Antibody Fv variants against a DUF4440 domain-containing protein

This site on the DUF4440 domain-containing protein from Actinomycetes poses a mixed chemical problem. It consists largely of β-strands, with aromatic and aliphatic side chains interspersed among charged ones, so a binder has to cover nonpolar surface without leaving buried polar groups unpaired. All structures and binding effects here are computational predictions, with no experimental measurement behind them.

Target sequence: MDSDQNDQSTESLRAAERRLQAAQLAADTATLDVLLDDRLVFTGPDGTLYRKSDDLELQKSGRQRLTRVDEEELTVLAVGTTGVTWFLGTVAGTFQGQEFASRVRYTRTWVHDGRAGWRVIAAHVTPV

Starting Fv: VH: EVQLVQSGAEVKKPGASVKVSCKASGYTFTDYYMHWVRQAPGQGLEWIGGIFPKSGTTIYRRKFQGRVTMTADTSTSTVYMELSSLRSEDTAVYYCARFLYFSFDYWGQGTLVTVSS VL: DVQVTQSPSSLSASVGDRVTITCRSSQSLNPIIIFLRVSWYLHKPGKAPQLLIYEYSKRASGVPDRFSGSGSGTDFTLTISSLQPEDFATYYCMQGFQLVSTFGQGTKVEIK

A model of the two together, with the target as the first chain:
Amino acid sequence: MDSDQNDQSTESLRAAERRLQAAQLAADTATLDVLLDDRLVFTGPDGTLYRKSDDLELQKSGRQRLTRVDEEELTVLAVGTTGVTWFLGTVAGTFQGQEFASRVRYTRTWVHDGRAGWRVIAAHVTPV
Amino acid sequence: EVQLVQSGAEVKKPGASVKVSCKASGYTFTDYYMHWVRQAPGQGLEWIGGIFPKSGTTIYRRKFQGRVTMTADTSTSTVYMELSSLRSEDTAVYYCARFLYFSFDYWGQGTLVTVSS
Amino acid sequence: DVQVTQSPSSLSASVGDRVTITCRSSQSLNPIIIFLRVSWYLHKPGKAPQLLIYEYSKRASGVPDRFSGSGSGTDFTLTISSLQPEDFATYYCMQGFQLVSTFGQGTKVEIK
């Protein structure tokens, strides 16, 4: 197998993860709509399942606003058209006017569509 | 066993600053947030903020943003809270508390800060 | 702002009484990446606060089994099944938005 393709996939996935972080911080729903697969299901820290539309509505409504996404660590694994990212860091912001902050581990599973690039199809967040 | 030992009582004039210390022992200092909570005379408990010693990351209640600074010295296992531009309503007992299981399981003995002219 | 309200603000009771204290938030918050947790504290004059209950209903180490916590949504309860002389104190609930904490105003439990 060509190690240059794996290196390029790892770099492109790392860039996609950081593009997602920037879009979340900016509440950039156009970019989020591109980076999140329509089939996305993600698990919140209490085990509740959410869909892409739940996340986009939250950003569009302004009910949740992030003010900090501080990356401590980012691990990236790309295997063919499948990718996994492990983020460790602090997220902070407001929800309906209530301040929140948490140090979290995000695990995201990505798929690469040759035309659309990397998109998230599953995620889980847990506080650490 | 876990112990949090705070610096002694302080008397300050309005407009001054105060820096309270909290020395931790009996656990891995860098693995836990340390928070600060105060109680003014005749009032309830009020959360101020917290710090994660490993990274220096801080979280402050909005009303204290701009007046409070928390720092950690990992070589001495000590957290500091500095509150500036003191007012008479800042008179309170200030507690440090360790954060575990989304709660405060161990508390310092408290430090009385009195702000009077 | 989410407000945390305890009821009652004070009560008088005798040794052996069952005491119930409630803690309500003004709204249920359900942010996708963050969760709410409730804990309860005992505070006596001249002493540091003491954790009694964490994560709604779990007793902290060394806390007697007469203390119990319950509730869900916006309504949470601390119960003391048989009040003892050492239980006369002020009790606080705390609602944590993970690293951000908000205390209720307190409930003073006094001897009748």
């Amino acid at each position: 197998m060509d190690s240059d393709q794996n290196d390029q996939s790892t770099e492109s996935l790392r860039a996609a993860e950081r593009r997602l972080q920037a879009a979340q911080l900016a509440a950039d729903t156009a970019t989020l709509d591109v980076l999140l697969d329509d089939r996305l299901v993600f698990t919140g820290p209490d085990g509740t399942l959410y869909r892409k539309s739940d996340d986009l509505e939250l950003q569009k409504s302004g009910r949740q606003r992030l003010t900090r996404v501080d990356e401590e660590e980012l691990t990236v694994l790309a295997v063919g058209t499948t990718g996994v990212t492990w983020f460790l860091g602090t997220v902070a912001g407001t929800f309906q006017g209530q301040e929140f902050a948490s140090r979290v581990r995000y695990t995201r599973t990505w798929v690469h569509d040759g035309r659309a690039g990397w998109r998230v199809i599953a995620a889980h967040v847990t506080p650490v | 066993e876990v112990q949090l030992v705070q610096s002694g009582a302080e008397v300050k004039k309005p407009g001054a600053s105060v820096k309270v210390s909290c020395k931790a022992s009996g656990y891995t200092f860098t693995d836990y947030y340390m928070h600060w909570v105060r109680q003014a005379p005749g009032q309830g408990l009020e959360w101020i903020g917290g710090i994660f010693p490993k990274s220096g990351t801080t979280i402050y209640r909005r009303k204290f943003q701009g007046r409070v600074t928390m720092t950690a010295d990992t070589s001495t296992s000590t957290v500091y809270m500095e509150l500036s531009s003191l007012r008479s309503e800042d008179t309170a007992v200030y507690y440090c508390a360790r954060f575990l299981y989304f709660s405060f399981d161990y508390w310092g003995q408290g430090t009385l800060v009195t702000v009077s002219s | 702002d989410v407000q945390v309200t305890q009821s009652p603000s004070s009560l008088s009771a005798s040794v052996g009484d069952r005491v119930t204290i409630t803690c309500r938030s003004s709204q249920s918050l359900n942010p996708i990446i963050i969760f709410l947790r409730v804990s309860w504290y005992l505070h006596k004059p001249g002493k540091a606060p003491q954790l009694l209950i964490y994560e709604y209903s779990k007793r902290a180490s060394g806390v007697p089994d007469r203390f119990s916590g319950s509730g869900s949504g916006t309504d949470f309860t601390l119960t003391i099944s048989s009040l003892q002389p050492e239980d006369f104190a002020t009790y606080y609930c705390m609602q944590g938005f993970q690293l951000v904490s908000t205390f209720g105003q307190g409930t003073k439990v006094e001897i009748k």

Numbering is sequential along each chain and follows no antibody scheme. Binder residues are marked VH or VL, and all others belong to the target. Each variant is made from and compared with the template, the best design so far.

1. VH Thr58→Gln, VL Ile34→Asn and VL Phe97→Leu together are expected to reduce affinity. In the template, the VH Thr58 backbone hydrogen-bonds to Arg68, while VL Ile34 in CDR-L1 and VL Phe97 in CDR-L3 lie against Phe100. Poorer nonpolar cover of that ring may contribute, but the variant cannot be placed reliably on the target.

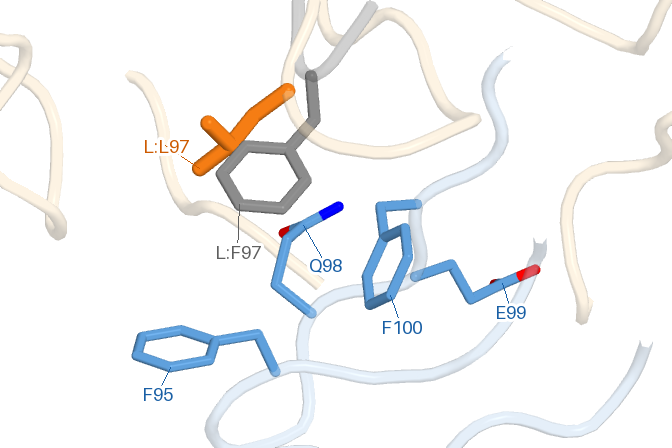
VL Phe97→Leu overlaid on the template pose, with the old side chain gray, the new one orange, and target Phe95, Gln98, Glu99 and Phe100 blue. Dashes in these pictures mark polar contacts in a single prediction; only those that persist from model to model count as bonds in the text.

2. With VH Thr57→Glu, VL Ile32→Val and VL Ile34→Ala, predicted binding is weaker. VH Thr57 originally meets Thr90, and VL Ile32 nestles among Phe42, Tyr50, Asp54 and Leu58. The added charge or the shortened side chains could be responsible, though the new binding geometry is uncertain.

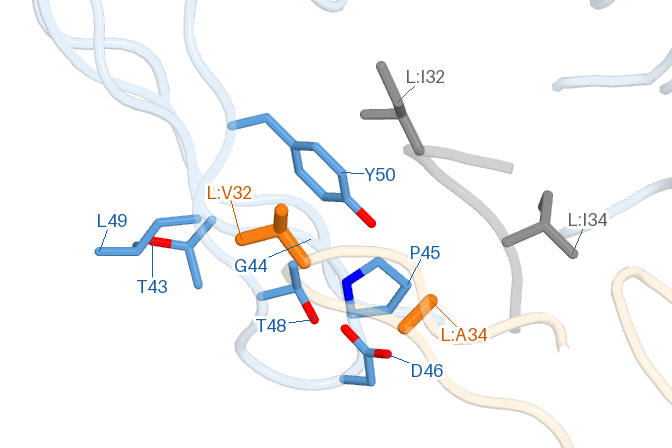
VL Ile32→Val and Ile34→Ala overlaid on the template pose, near target Pro45, Asp46, Thr48 and Tyr50.

3. VL Asn30→Lys, Pro31→Ser and Ile34→Ala, all in CDR-L1, are expected to enhance affinity and are carried forward. Where asparagine only grazed the target, VL Lys30 forms a salt bridge with Asp46 and a hydrogen bond to Thr48. VL Ser31 stays against Phe95 and hydrogen-bonds to Gln64 and, through its backbone, Tyr50. VL Ala34 still reaches Phe100. The new polar pairings plausibly outweigh a lost contact between VL Phe35 and Pro127.

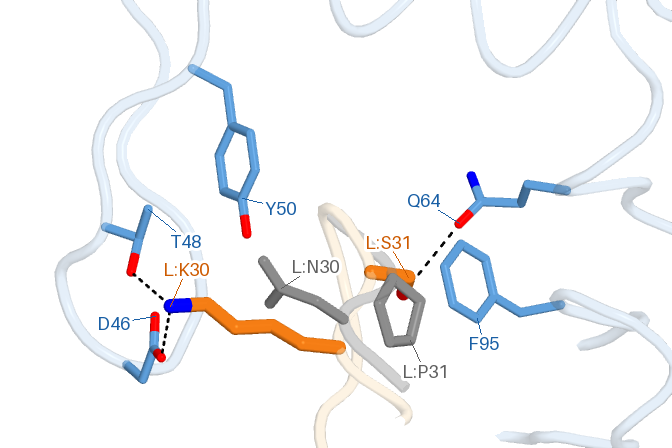
VL Asn30→Lys and Pro31→Ser with target Asp46, Thr48, Tyr50, Gln64 and Phe95.

4. VL Gln27→Tyr, Ser31→Tyr and Ile32→Tyr make predicted binding much weaker. They remove the side chains that hydrogen-bond to Gln96 and Gln64, along with the isoleucine beside Phe42 and Leu58. The rings may crowd CDR-L1, but no dependable model of the complex confirms this.

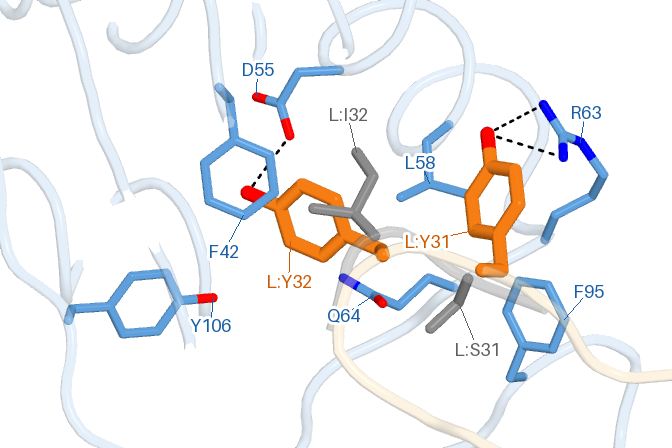
VL Ile32→Tyr and Ser31→Tyr with target Phe42, Leu58, Gln64 and Phe95.

5. VL Ile32→Gly with VL Ile33→Val is expected to reduce affinity sharply. The first isoleucine covers the patch around Phe42, and the second touches Val91 and Phe100. The variant's placement is unresolved, but glycine probably leaves that patch bare and loosens the loop.

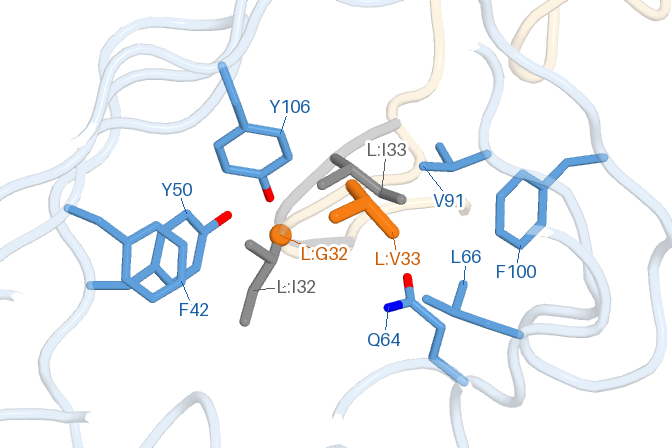
VL Ile32→Gly and Ile33→Val with target Phe42, Tyr50, Val91 and Phe100.

6. For VH Phe52→Asn with VL Phe35→Ile, predicted binding is stronger, and this becomes the template. In CDR-H2, VH position 52 trades contact with Arg103 for a hydrogen bond to Glu72. Nearby, VH Lys54 gains salt bridges to Glu72 and Glu73, and the VH Asp31 backbone bonds to Arg103. VL Ile35 preserves contact with Pro45 and Asp46, while VL Gln27 loses its bonds to Gln96. Better pairing with the acidic patch is a likely explanation.

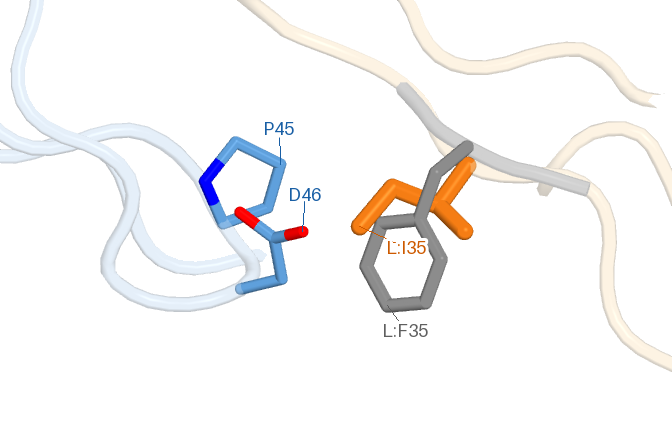
VL Phe35→Ile beside target Pro45 and Asp46.

7. VH Phe102→Tyr and VL Ile33→Val are expected to reduce affinity. In CDR-H3, either ring rests on Pro127. VL Val33 retains Val91, Phe100 and Tyr106, gives up Gln64 and adds a backbone hydrogen bond to Ser102. These local changes explain little, and the cost may lie elsewhere: VH Lys54 loses its Glu72 salt bridge, and VL Lys30 fits less closely against Asp46.

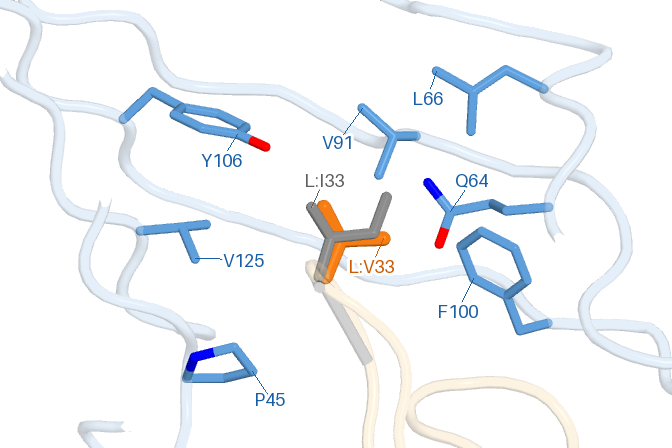
VL Ile33→Val among target Gln64, Val91, Phe100 and Tyr106.

8. Combining VH Tyr33→Phe, VL Ile32→Gly and VL Gln98→Gly gives much weaker predicted binding. The mutations delete, respectively, a hydroxyl bonded to Thr90, the side chain covering Phe42 and Leu58, and one touching Ser102 and Pro127. No trustworthy arrangement emerges, and the effects cannot be separated.

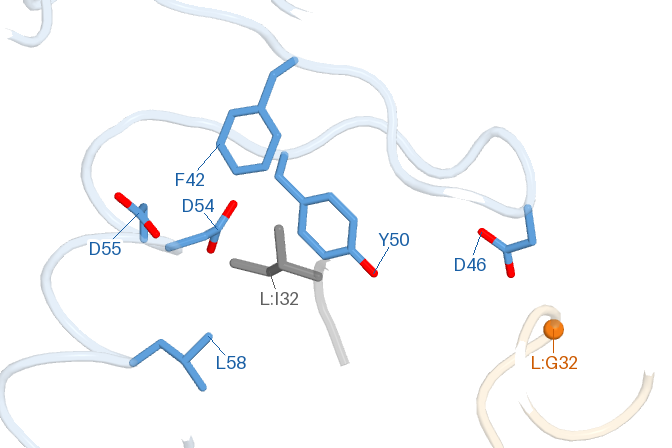
VL Ile32→Gly overlaid on the template pose, near target Phe42, Tyr50, Asp55 and Leu58.

9. In CDR-H1, VH Tyr32→Asn and Tyr33→Lys are expected to reduce affinity greatly. VH position 32 has no persistent contact before or after. VH Tyr33, however, bonds to Thr90 and lies along Arg103, whereas the lysine merely brushes Val128. Neighbouring VH bonds to Arg103 and Glu72 also disappear, although VL gains bonds to Gln96. A positive charge probably suits the vicinity of Arg103 less well than the ring.

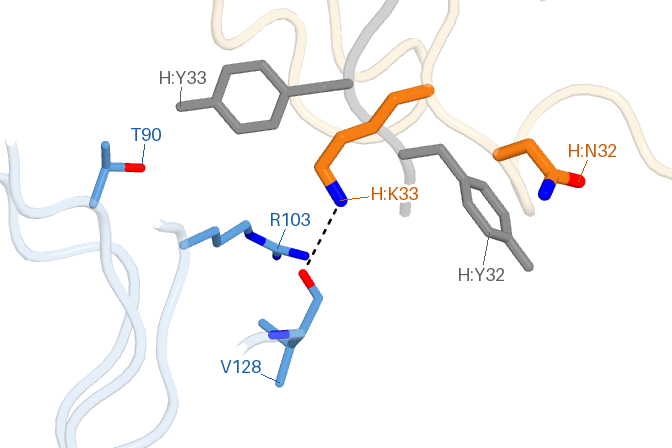
VH Tyr33→Lys and Tyr32→Asn with target Thr90, Arg103 and Val128.

10. With VH Phe102→Tyr, VL Ile32→Gly and VL Ile33→Val, predicted binding is far weaker. The original residues contact Pro127, the Phe42 patch and the Val91 patch, respectively, and the new contacts cannot be assigned reliably. Glycine at VL 32 again accompanies a large loss, suggesting that the isoleucine matters.

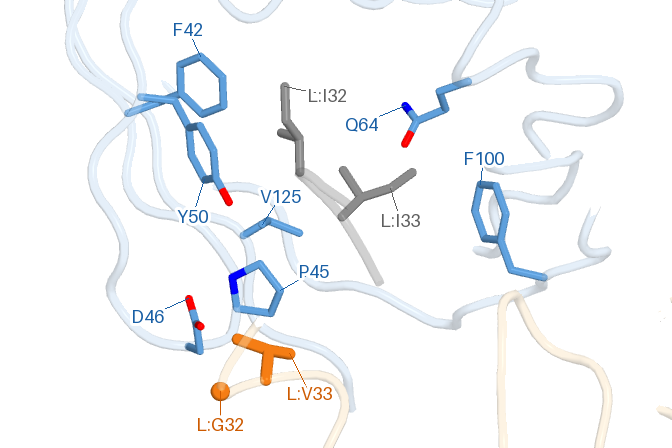
VL Ile33→Val and Ile32→Gly overlaid on the template pose, near target Phe42, Tyr50, Gln64 and Phe100.

11. VH Ser55→Thr with VL Gln98→Gly is expected to enhance affinity, and both enter the template. Threonine settles against Glu72, which serine scarcely reached. Glycine gives up Pro127 and only skims Ala101 and Ser102, while the VL Ile33 backbone gains a hydrogen bond to Ser102. Removing the glutamine may make room for that bond. VL Ser31 loses its bond to Gln64, and VL Ala34 leaves Phe100.

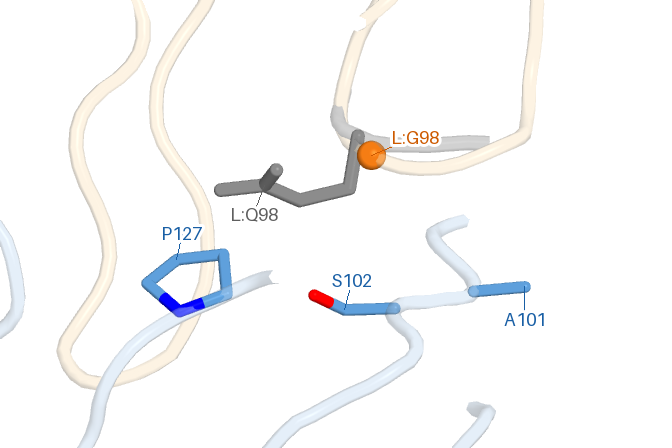
VL Gln98→Gly with target Ala101, Ser102 and Pro127.

12. VL Ile33→Thr, Gly98→Phe and Leu99→Ile leave predicted binding much weaker. The complex is too uncertain to interpret directly. Threonine brings a hydroxyl to a position facing Val91, Phe100 and Tyr106, while added bulk and β-branching in CDR-L3 could disturb the backbone pairing of VL Leu99 with Ala101.

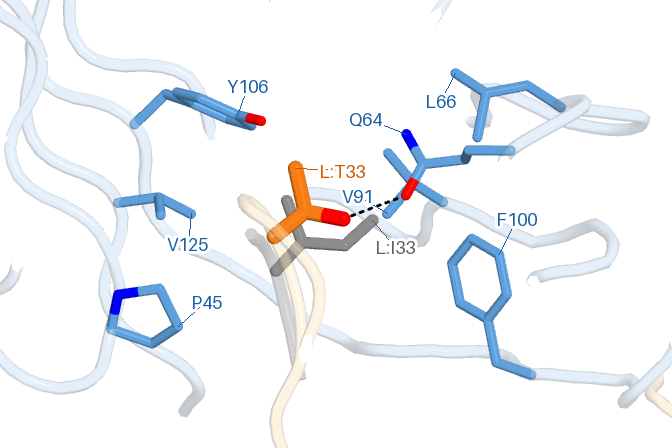
VL Ile33→Thr among target Val91, Phe100, Tyr106 and Val125.

13. VL Phe97→Tyr and Gly98→Ala are expected to reduce affinity. The tyrosine keeps Phe100 but loses Phe95. Alanine now rests against Ser102, and VL Ile33 loses both its bond to that serine and its Tyr106 contact. Even a methyl group may displace the neighbouring loop, though the tyrosine could share responsibility.

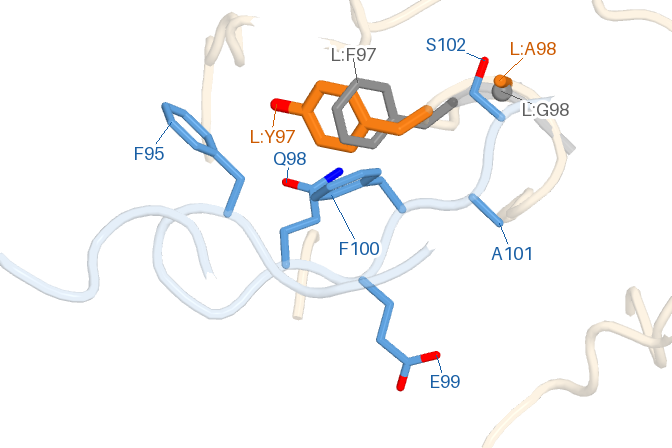
VL Phe97→Tyr and Gly98→Ala with target Phe95, Phe100, Ala101 and Ser102.

14. After VL Leu29→Ser and Gly98→Val, predicted binding is far weaker. VL position 29 shifts from target Gln98 to Phe95. Valine, like alanine, meets Ser102, and VL Ile33 again loses its Ser102 bond and Tyr106 contact. This repetition supports crowding at VL 98, perhaps compounded by losing the leucine.

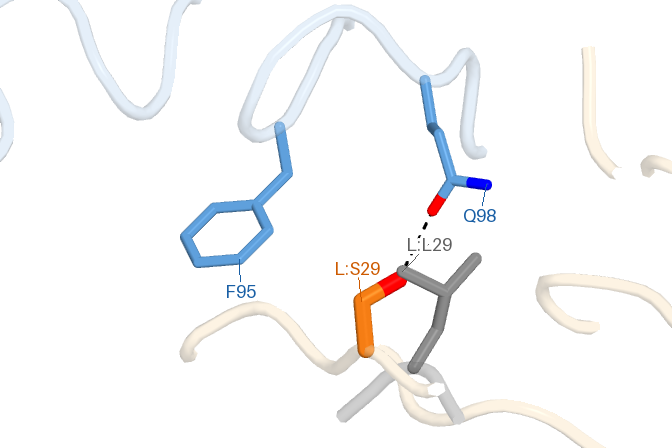
VL Leu29→Ser with target Phe95 and Gln98.

15. VH Asn52→Leu with VL Ile33→Val is expected to enhance affinity, and both are kept. Leucine exchanges the Glu72 hydrogen bond for close contact with Glu72 and Arg103. Valine preserves the Val91, Phe100 and Tyr106 contacts and the Ser102 backbone bond. The added packing may outweigh the lost bond and the approach of VH Lys54 to the like-charged Arg103. Since VL Val33 also appears in variants predicted to bind more weakly, it may simply be tolerated.

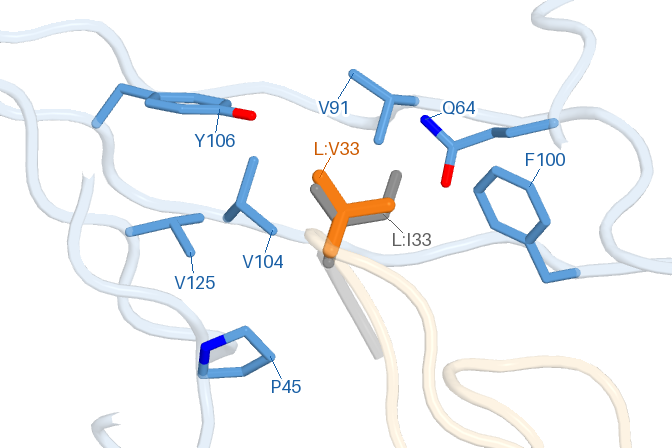
VL Ile33→Val with target Val91, Phe100, Val104 and Tyr106.

Variant 15 is the best overall, with a confidently modelled interface and much stronger predicted binding than the start. It carries VH Phe52→Leu and Ser55→Thr, plus VL Asn30→Lys, Pro31→Ser, Ile33→Val, Ile34→Ala, Phe35→Ile and Gln98→Gly.

Final Fv: VH: EVQLVQSGAEVKKPGASVKVSCKASGYTFTDYYMHWVRQAPGQGLEWIGGILPKTGTTIYRRKFQGRVTMTADTSTSTVYMELSSLRSEDTAVYYCARFLYFSFDYWGQGTLVTVSS VL: DVQVTQSPSSLSASVGDRVTITCRSSQSLKSIVAILRVSWYLHKPGKAPQLLIYEYSKRASGVPDRFSGSGSGTDFTLTISSLQPEDFATYYCMQGFGLVSTFGQGTKVEIK

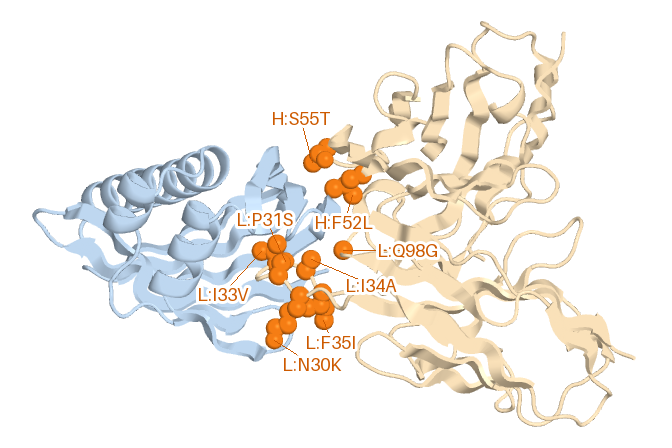
The final complex, with the target pale blue, the binder pale orange and side chains that differ from the start as orange spheres.

No mutation is tested alone, so individual preferences are inferences. The predictions favor an aliphatic centre in CDR-L1: isoleucine at VL 32 against Phe42 and Leu58, and isoleucine or valine at VL 33 against Val91, Phe100 and Tyr106. In CDR-L3, they favor VL Phe97 against Phe95 and Phe100, glycine at VL 98, and VL Leu99 paired through its backbone with Ala101.

Around these, the models favor lysines facing acids, with VL 30 at Asp46 and VH 54 at Glu72 and Glu73. VH Tyr33 supplies a hydroxyl for Thr90 and a ring for Arg103, while VH Leu52 and Thr55 fit against Glu72. The predictions argue against shrinking VL 32 or making it aromatic, placing a polar residue at VL 33, adding bulk at VL 98, or putting a positive charge at VH 33.